Student: The target is a DUF721 domain-containing protein from Bacteroidota, possibly just one domain of it: MRKEHIQPIGDILKEYLKVFRLQSKIDETTLITSWKQVLGPSINSYTRDLSIRNKILYVSLTSSALRNELMLMRTRLIKELNDVVGTDVIEDIKFR

The starting nanobody is: QVQLQESGGGLVQAGGSLRLSCAASGRTSSDDNMGWFRQAPGKEREFVAAIDWSSGDTNYADSVKGRFTISRDNAKNTVYLQMNSLKPEDTAVYYCAAMELGSYSILQHYWGQGTQVTVSS

Predicted complex (target, then binder):
Amino acid sequence: MRKEHIQPIGDILKEYLKVFRLQSKIDETTLITSWKQVLGPSINSYTRDLSIRNKILYVSLTSSALRNELMLMRTRLIKELNDVVGTDVIEDIKFR
Amino acid sequence: QVQLQESGGGLVQAGGSLRLSCAASGRTSSDDNMGWFRQAPGKEREFVAAIDWSSGDTNYADSVKGRFTISRDNAKNTVYLQMNSLKPEDTAVYYCAAMELGSYSILQHYWGQGTQVTVSS
């Protein structure tokens, strides 16, 4: 009796966790693919790699001058990129 | 056309404080970010601090976190950098900068003339 009720609740929780993980990956992919839209083709051409880990977007750029300058826009870019997805996917951007 | 004028630099002893000001003229938009960069002799210009004009959100270089505070006065179109607990390695020319994300997603930069900050030990 008790195990039967506990097992169905635990199985439901596992399914919810699967859905949340999938949605999180979809949101991250959407944010990364929107980079060109937000930054434009010129800045995108200097972008070597994009990845998200622990709600931080890591941006690898081929220009050290551009990397330094984009620090001025970091908070605006966080807002603009999250707004495209419609949820707070990232909390920070690190340029490297 | 945006024009930026820095002031407030000078000579200060280590552990001291300075407040830099950057008056902007020709600004009509709240969509830009403003901030400070610095360049020490023989080094590349490096980011110090930024403020989003519309939201007031700030960000700082790791080397100045907890010591420097950026702020704005919307009525005066002026950005301030309060520099506390100054160290000799903070010695540099400090440049005010403004940057906006244009309608074509093209960054436009405006730079001030720079103000010297010298921190003696």

Tutor: All structures and changes in binding here are computational predictions, not observations.

Student: Numbering sequentially along each chain, what does S105G/H109Y do in the binder's CDR3? Ser105 grazes the target near Val38, and His109 hydrogen-bonds to target Glu69.

Tutor: The calculation strongly disfavors it and finds no reliable pose. Glycine may loosen the loop, or tyrosine may suit the acidic Glu69 poorly.

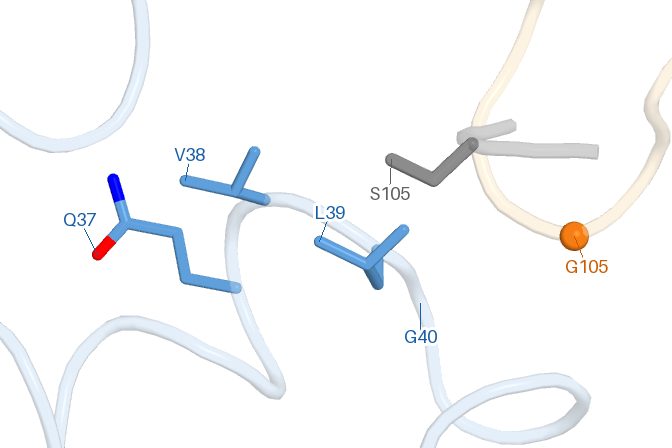
S105G overlaid on the earlier pose near target Gln37 to Gly40, with old side chains gray, new ones orange and target residues blue. These views use one predicted model apiece and draw its polar contacts as dashes; the discussion ignores those that don't recur across predictions.

Student: What about L101M/L107I, also in CDR3? Leu101 brushes target Val38 and Met73, while Leu107 rests against target Ile43.

Tutor: This design is heavily disfavored, with no dependable placement. Both replacements stay hydrophobic, so shape may matter here.

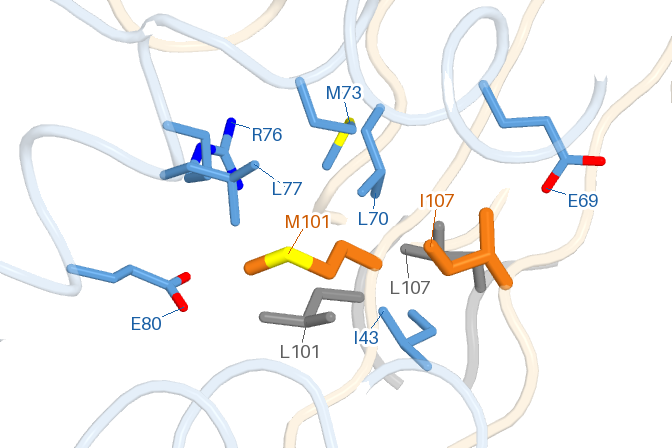
L101M/L107I with target Ile43, Leu70 and Met73.

Student: And D32Q/D52W? Asp32 in CDR1 has no lasting contact, and Asp52 in CDR2 forms a salt bridge with target Arg76.

Tutor: The calculation goes strongly against it, leaving the pose uncertain. Tryptophan adds bulk and removes the charge that pairs with Arg76, a plausible cause.

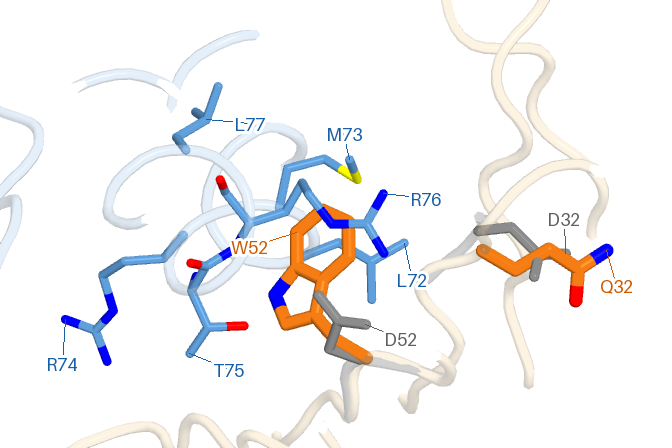
D32Q/D52W overlaid on the earlier pose near target Thr75 and Arg76.

Student: In N33S/M99D, CDR1's Asn33 hydrogen-bonds to the backbone of target Leu72. Both it and CDR3's Met99 lie against Leu72 and Met73, and Met99 also meets target Glu69.

Tutor: It is sharply disfavored, and no convincing complex emerges. Aspartate would put a negative charge beside hydrophobic side chains and another acid, which is probably costly.

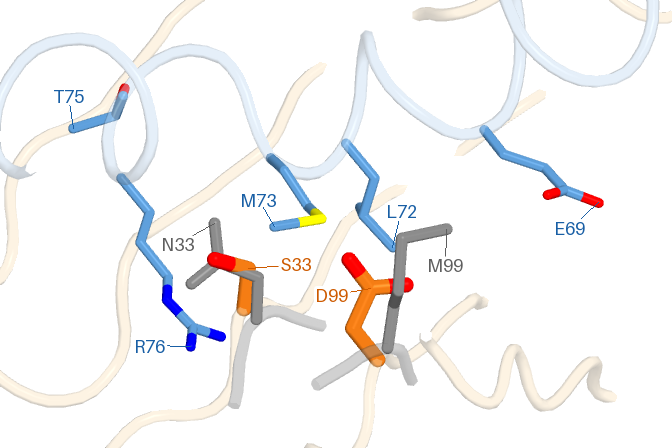
N33S/M99D with target Glu69, Leu72 and Met73.

Student: How does S54E/S105M fare? Ser54 in CDR2 hydrogen-bonds to target Arg76, and Ser105 skims the stretch around target Val38.

Tutor: The calculation disfavors it greatly and cannot place it reliably. Glutamate could in principle pair with arginine, but either longer side chain may lack room.

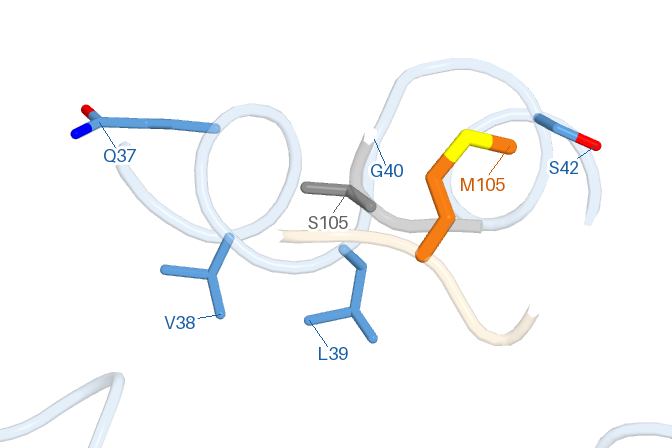
S105M beside target Gln37 to Gly40.

Student: D32Y/N33S changes Asp32, which has no steady partner, and Asn33, which touches target Leu72 and Met73.

Tutor: This is favored by the calculation and becomes the working design. Ser33 still sits against Leu72 but loses the hydrogen bond, Tyr32 finds no partner, and the binder's Asp31 loses its backbone bond to target Arg76. The contacts don't explain the gain, though Ser33's presence here suggests that M99D caused the earlier setback.

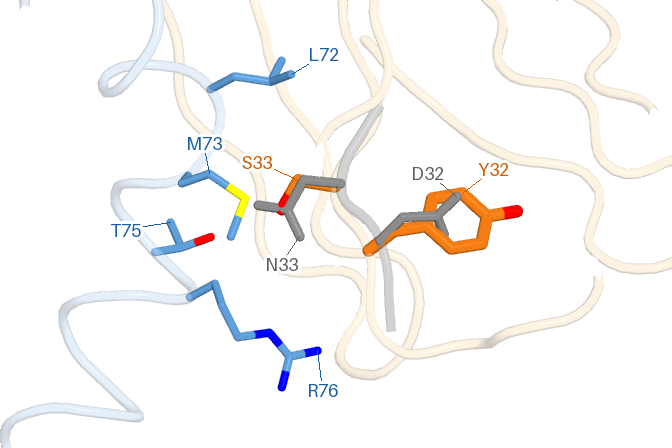
D32Y/N33S with target Leu72, Met73 and Arg76.

Student: From there, what about D31R/L101E? Asp31 now only grazes target Arg76, and Leu101 brushes target Val38 and Met73.

Tutor: It is strongly disfavored, without a trustworthy pose. Arg31 might repel Arg76, and Glu101 brings charge to a hydrophobic patch.

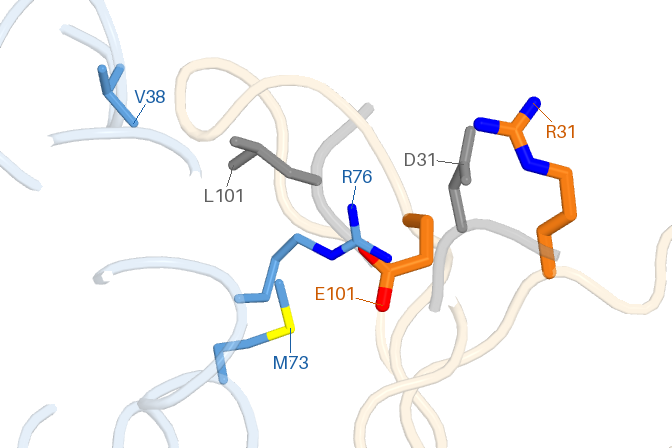
D31R/L101E overlaid on the earlier pose near target Val38, Met73 and Arg76.

Student: And S30D/L107V? Ser30 in CDR1 lightly touches target Arg76, and Leu107 leans on target Ile43.

Tutor: The calculation disfavors it by a wide margin, and its placement is unclear. An acid near Arg76 looks reasonable, so the shorter valine may be the problem.

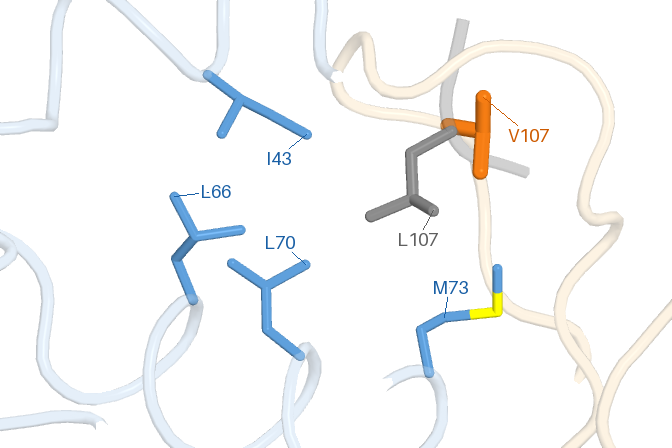
L107V overlaid on the earlier pose near target Ile43, Leu66, Leu70 and Met73.

Student: D52R/S54Y replaces both the salt bridge and the hydrogen bond from CDR2 to target Arg76.

Tutor: That design is heavily disfavored and has no settled pose. Arg52 would face a like charge, and tyrosine may crowd the site.

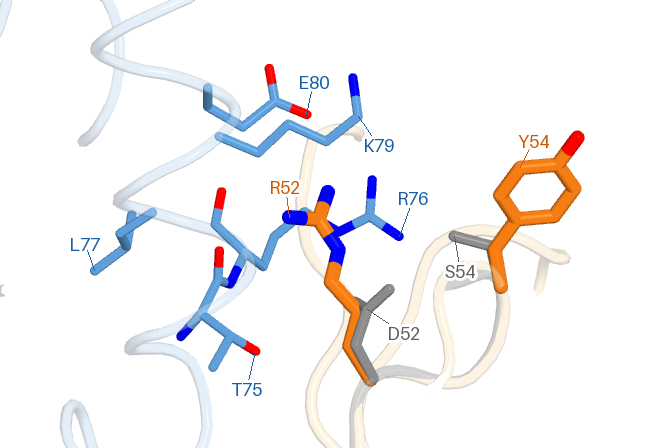
D52R/S54Y overlaid on the earlier pose near target Thr75, Arg76 and Glu80.

Student: What about S30R/L107G, again changing the light touch on target Arg76 and the contact with target Ile43?

Tutor: The calculation disfavors it. Neither new residue holds a contact, and the binder's Ser105 loses hydrogen bonds it has been making to the backbone of target Gln37 and Val38. Binder Tyr104 now meets target Leu39 and Ile43, and binder Ile106 meets target Tyr46. CDR3 seems to rearrange, perhaps partly making up for the missing leucine.

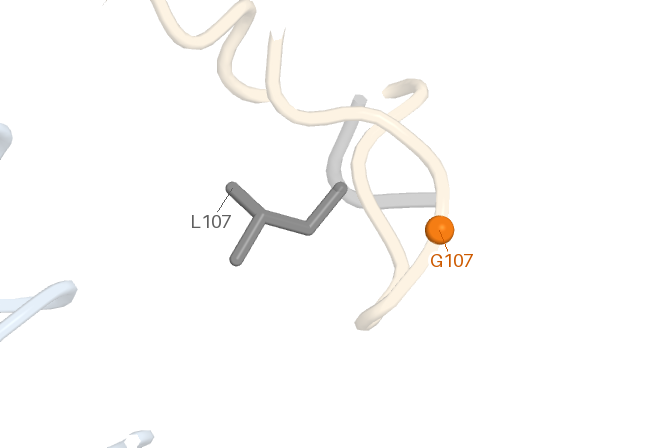
L107G with the old binder overlaid on the new pose, and no target residue close enough to draw.

Student: In S33R/D52E, Ser33 sits against target Leu72, and Asp52 pairs with target Arg76.

Tutor: It is greatly disfavored, with no credible pose. Glutamate keeps the charge but may be too long, and arginine may not fit beside Leu72.

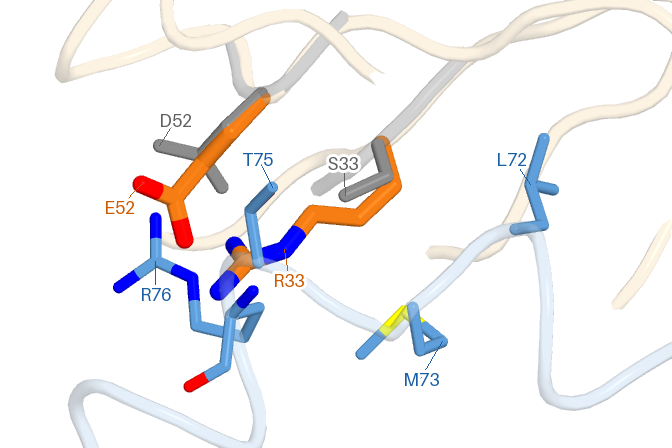
S33R/D52E overlaid on the earlier pose near target Leu72, Met73 and Arg76.

Student: And S54N/A98V? Ser54 hydrogen-bonds to target Arg76, while Ala98 in CDR3 just reaches target Leu72.

Tutor: This is disfavored by the calculation. Asn54 only grazes Arg76, and Val98 adds little against Leu72. Binder Ser33 gains a hydrogen bond to the Leu72 backbone, but Ser105 loses its bond to target Gln37. The lost bonds may outweigh the new one.

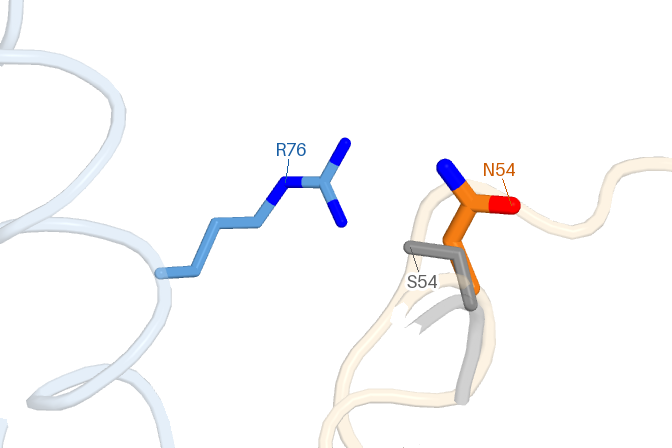
S54N beside target Arg76.

Student: D52T/S105G changes Asp52, the partner of target Arg76, and Ser105, which now bonds to the backbone of target Gln37 and Val38 and touches Leu39.

Tutor: The calculation strongly disfavors it, and no firm pose results. Threonine lacks the charge and glycine the hydroxyl, so two anchors probably go together.

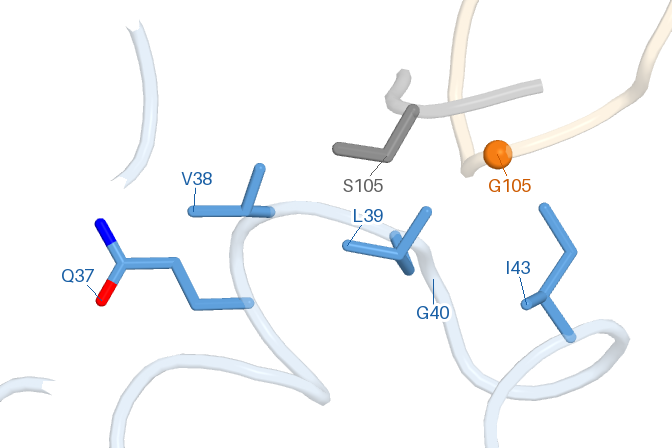
S105G with target Gln37, Val38 and Leu39.

Student: What about D52L/E100N? Asp52 bridges to target Arg76, and Glu100 in CDR3 skims target Met73.

Tutor: It is sharply disfavored and cannot be placed with confidence. Leucine resembles aspartate in shape but cannot form the salt bridge, the likelier loss.

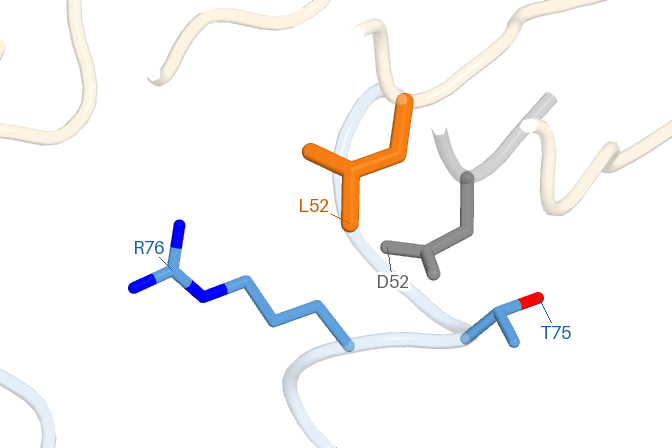
D52L beside target Thr75 and Arg76.

Student: And L101Y/L107I, where the leucines brush target Val38 and Met73 and rest on target Ile43, respectively?

Tutor: The calculation weighs heavily against it, with the pose unresolved. Isoleucine and valine both branch near the backbone, which may suit position 107 poorly, though neither appears without a second replacement.

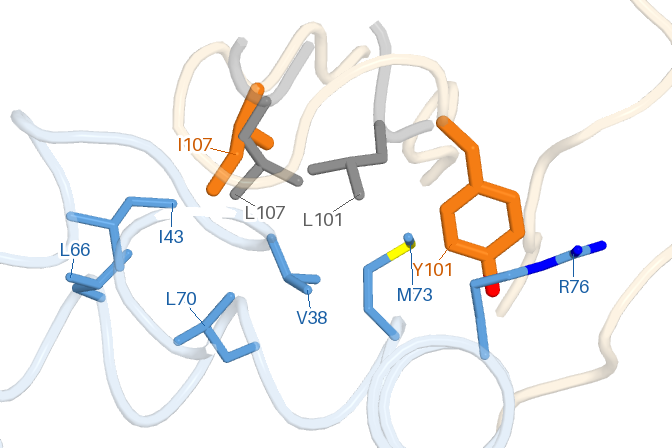
L101Y/L107I overlaid on the earlier pose near target Val38, Ile43 and Met73.

Student: D52E/A98R alters the salt bridge to target Arg76 and Ala98's faint contact with target Leu72.

Tutor: This design is strongly disfavored and lacks a reliable pose. Aspartate's exact reach may matter, but a large, charged residue at 98 could also be responsible.

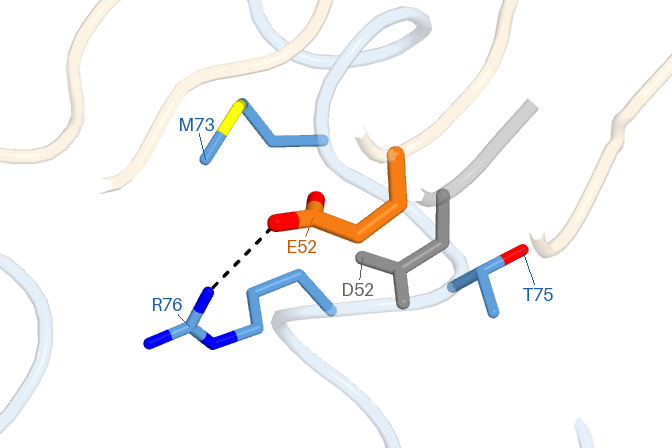
D52E with target Met73, Thr75 and Arg76.

Student: How about S33T/M99F? Ser33 touches target Leu72, and Met99 lies across target Glu69, Leu72 and Met73.

Tutor: The calculation disfavors it greatly and gives no clear placement. Enlarging two residues against Leu72 at once may overcrowd it.

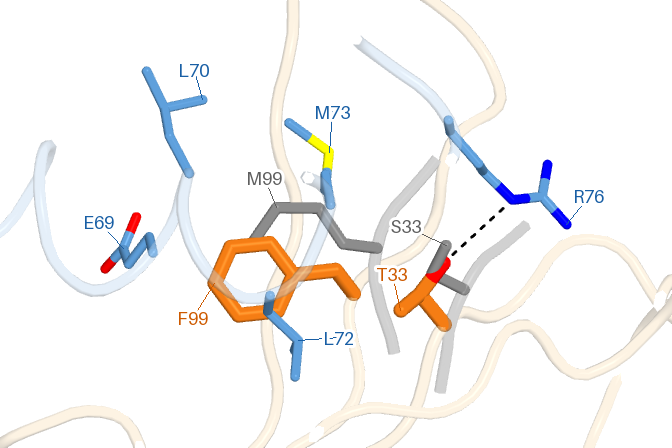
S33T/M99F with target Glu69, Leu72 and Met73.

Student: In T28I/H109R, Thr28 in CDR1 has no steady contact, and His109 by now only grazes target Glu69.

Tutor: It is strongly favored and becomes the working design. Arg109 lies against Glu69 and forms a salt bridge, the likely benefit since Ile28 finds no partner. Binder Ser33, Glu44 and Asp52 gain contacts with target Met73, Ser64 and Thr75, respectively. Binder Arg45 and Asn59 lose hydrogen bonds to target Asn68 and Met71.

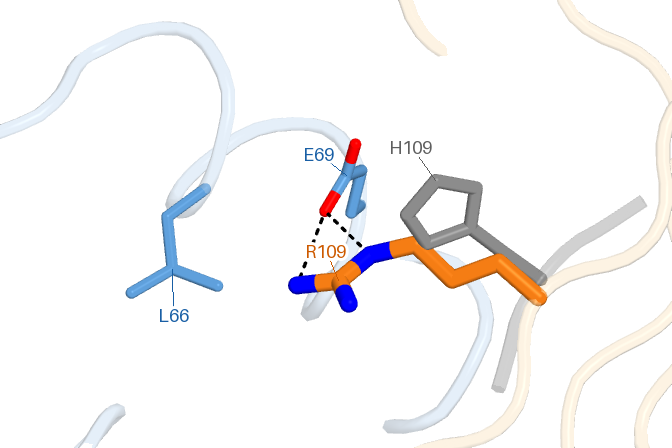
H109R with target Leu66 and Glu69.

Student: And M99F/E100R? Met99 covers target Glu69, Leu72 and Met73, while Glu100 brushes Met73.

Tutor: The calculation favors it, so both replacements join the working design. Phe99 keeps the same partners, Arg100 still only skims Met73, and binder Asp31 loses a salt bridge it had with target Arg76. The ring may fill the patch better, but the contacts don't settle which replacement helps. Phenylalanine's earlier setback may reflect Thr33 or the different surrounding sequence.

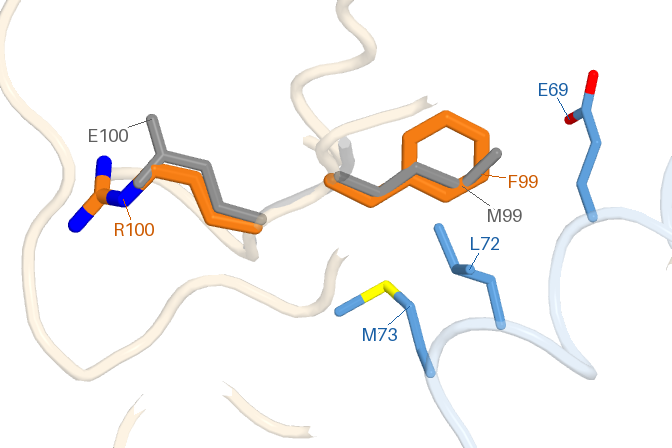
M99F/E100R with target Glu69, Leu72 and Met73.

Student: Which design is best overall?

Tutor: The one carrying T28I/D32Y/N33S/M99F/E100R/H109R, which the calculation strongly favors over the start and places with confidence: QVQLQESGGGLVQAGGSLRLSCAASGRISSDYSMGWFRQAPGKEREFVAAIDWSSGDTNYADSVKGRFTISRDNAKNTVYLQMNSLKPEDTAVYYCAAFRLGSYSILQRYWGQGTQVTVSS

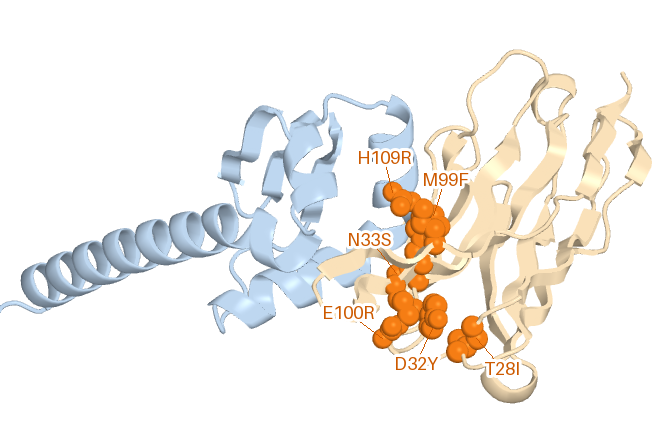
The final complex, with the target pale blue, the binder pale orange and changed side chains as orange spheres.

Student: What does this target want from a binder?

Tutor: The predictions favor hydrophobic cover for the target helix bearing Leu72 and Met73, supplied by the binder's framework Phe37 and Phe47, along with Ala50, Phe99 and Leu101, and a small Ser33 alongside. Opposite charges flank that patch: binder Asp52 for target Arg76, and binder Arg109 for target Glu69.

They also favor keeping Leu107 against target Ile43 and Met73, and Ser105 bonded to the backbone of target Gln37 and Val38. Binder Glu44, Phe47 and Asn59 add hydrogen bonds to target Ser64, Asn68 and Arg74.

Every design replacing Asp52, Ser54, Leu101, Ser105 or Leu107 is disfavored, even with similar chemistry. Acids at 99 or 101, extra bulk at 33 and positive charge near target Arg76 also look best avoided. Because all replacements come in pairs, these preferences for single positions remain inferences.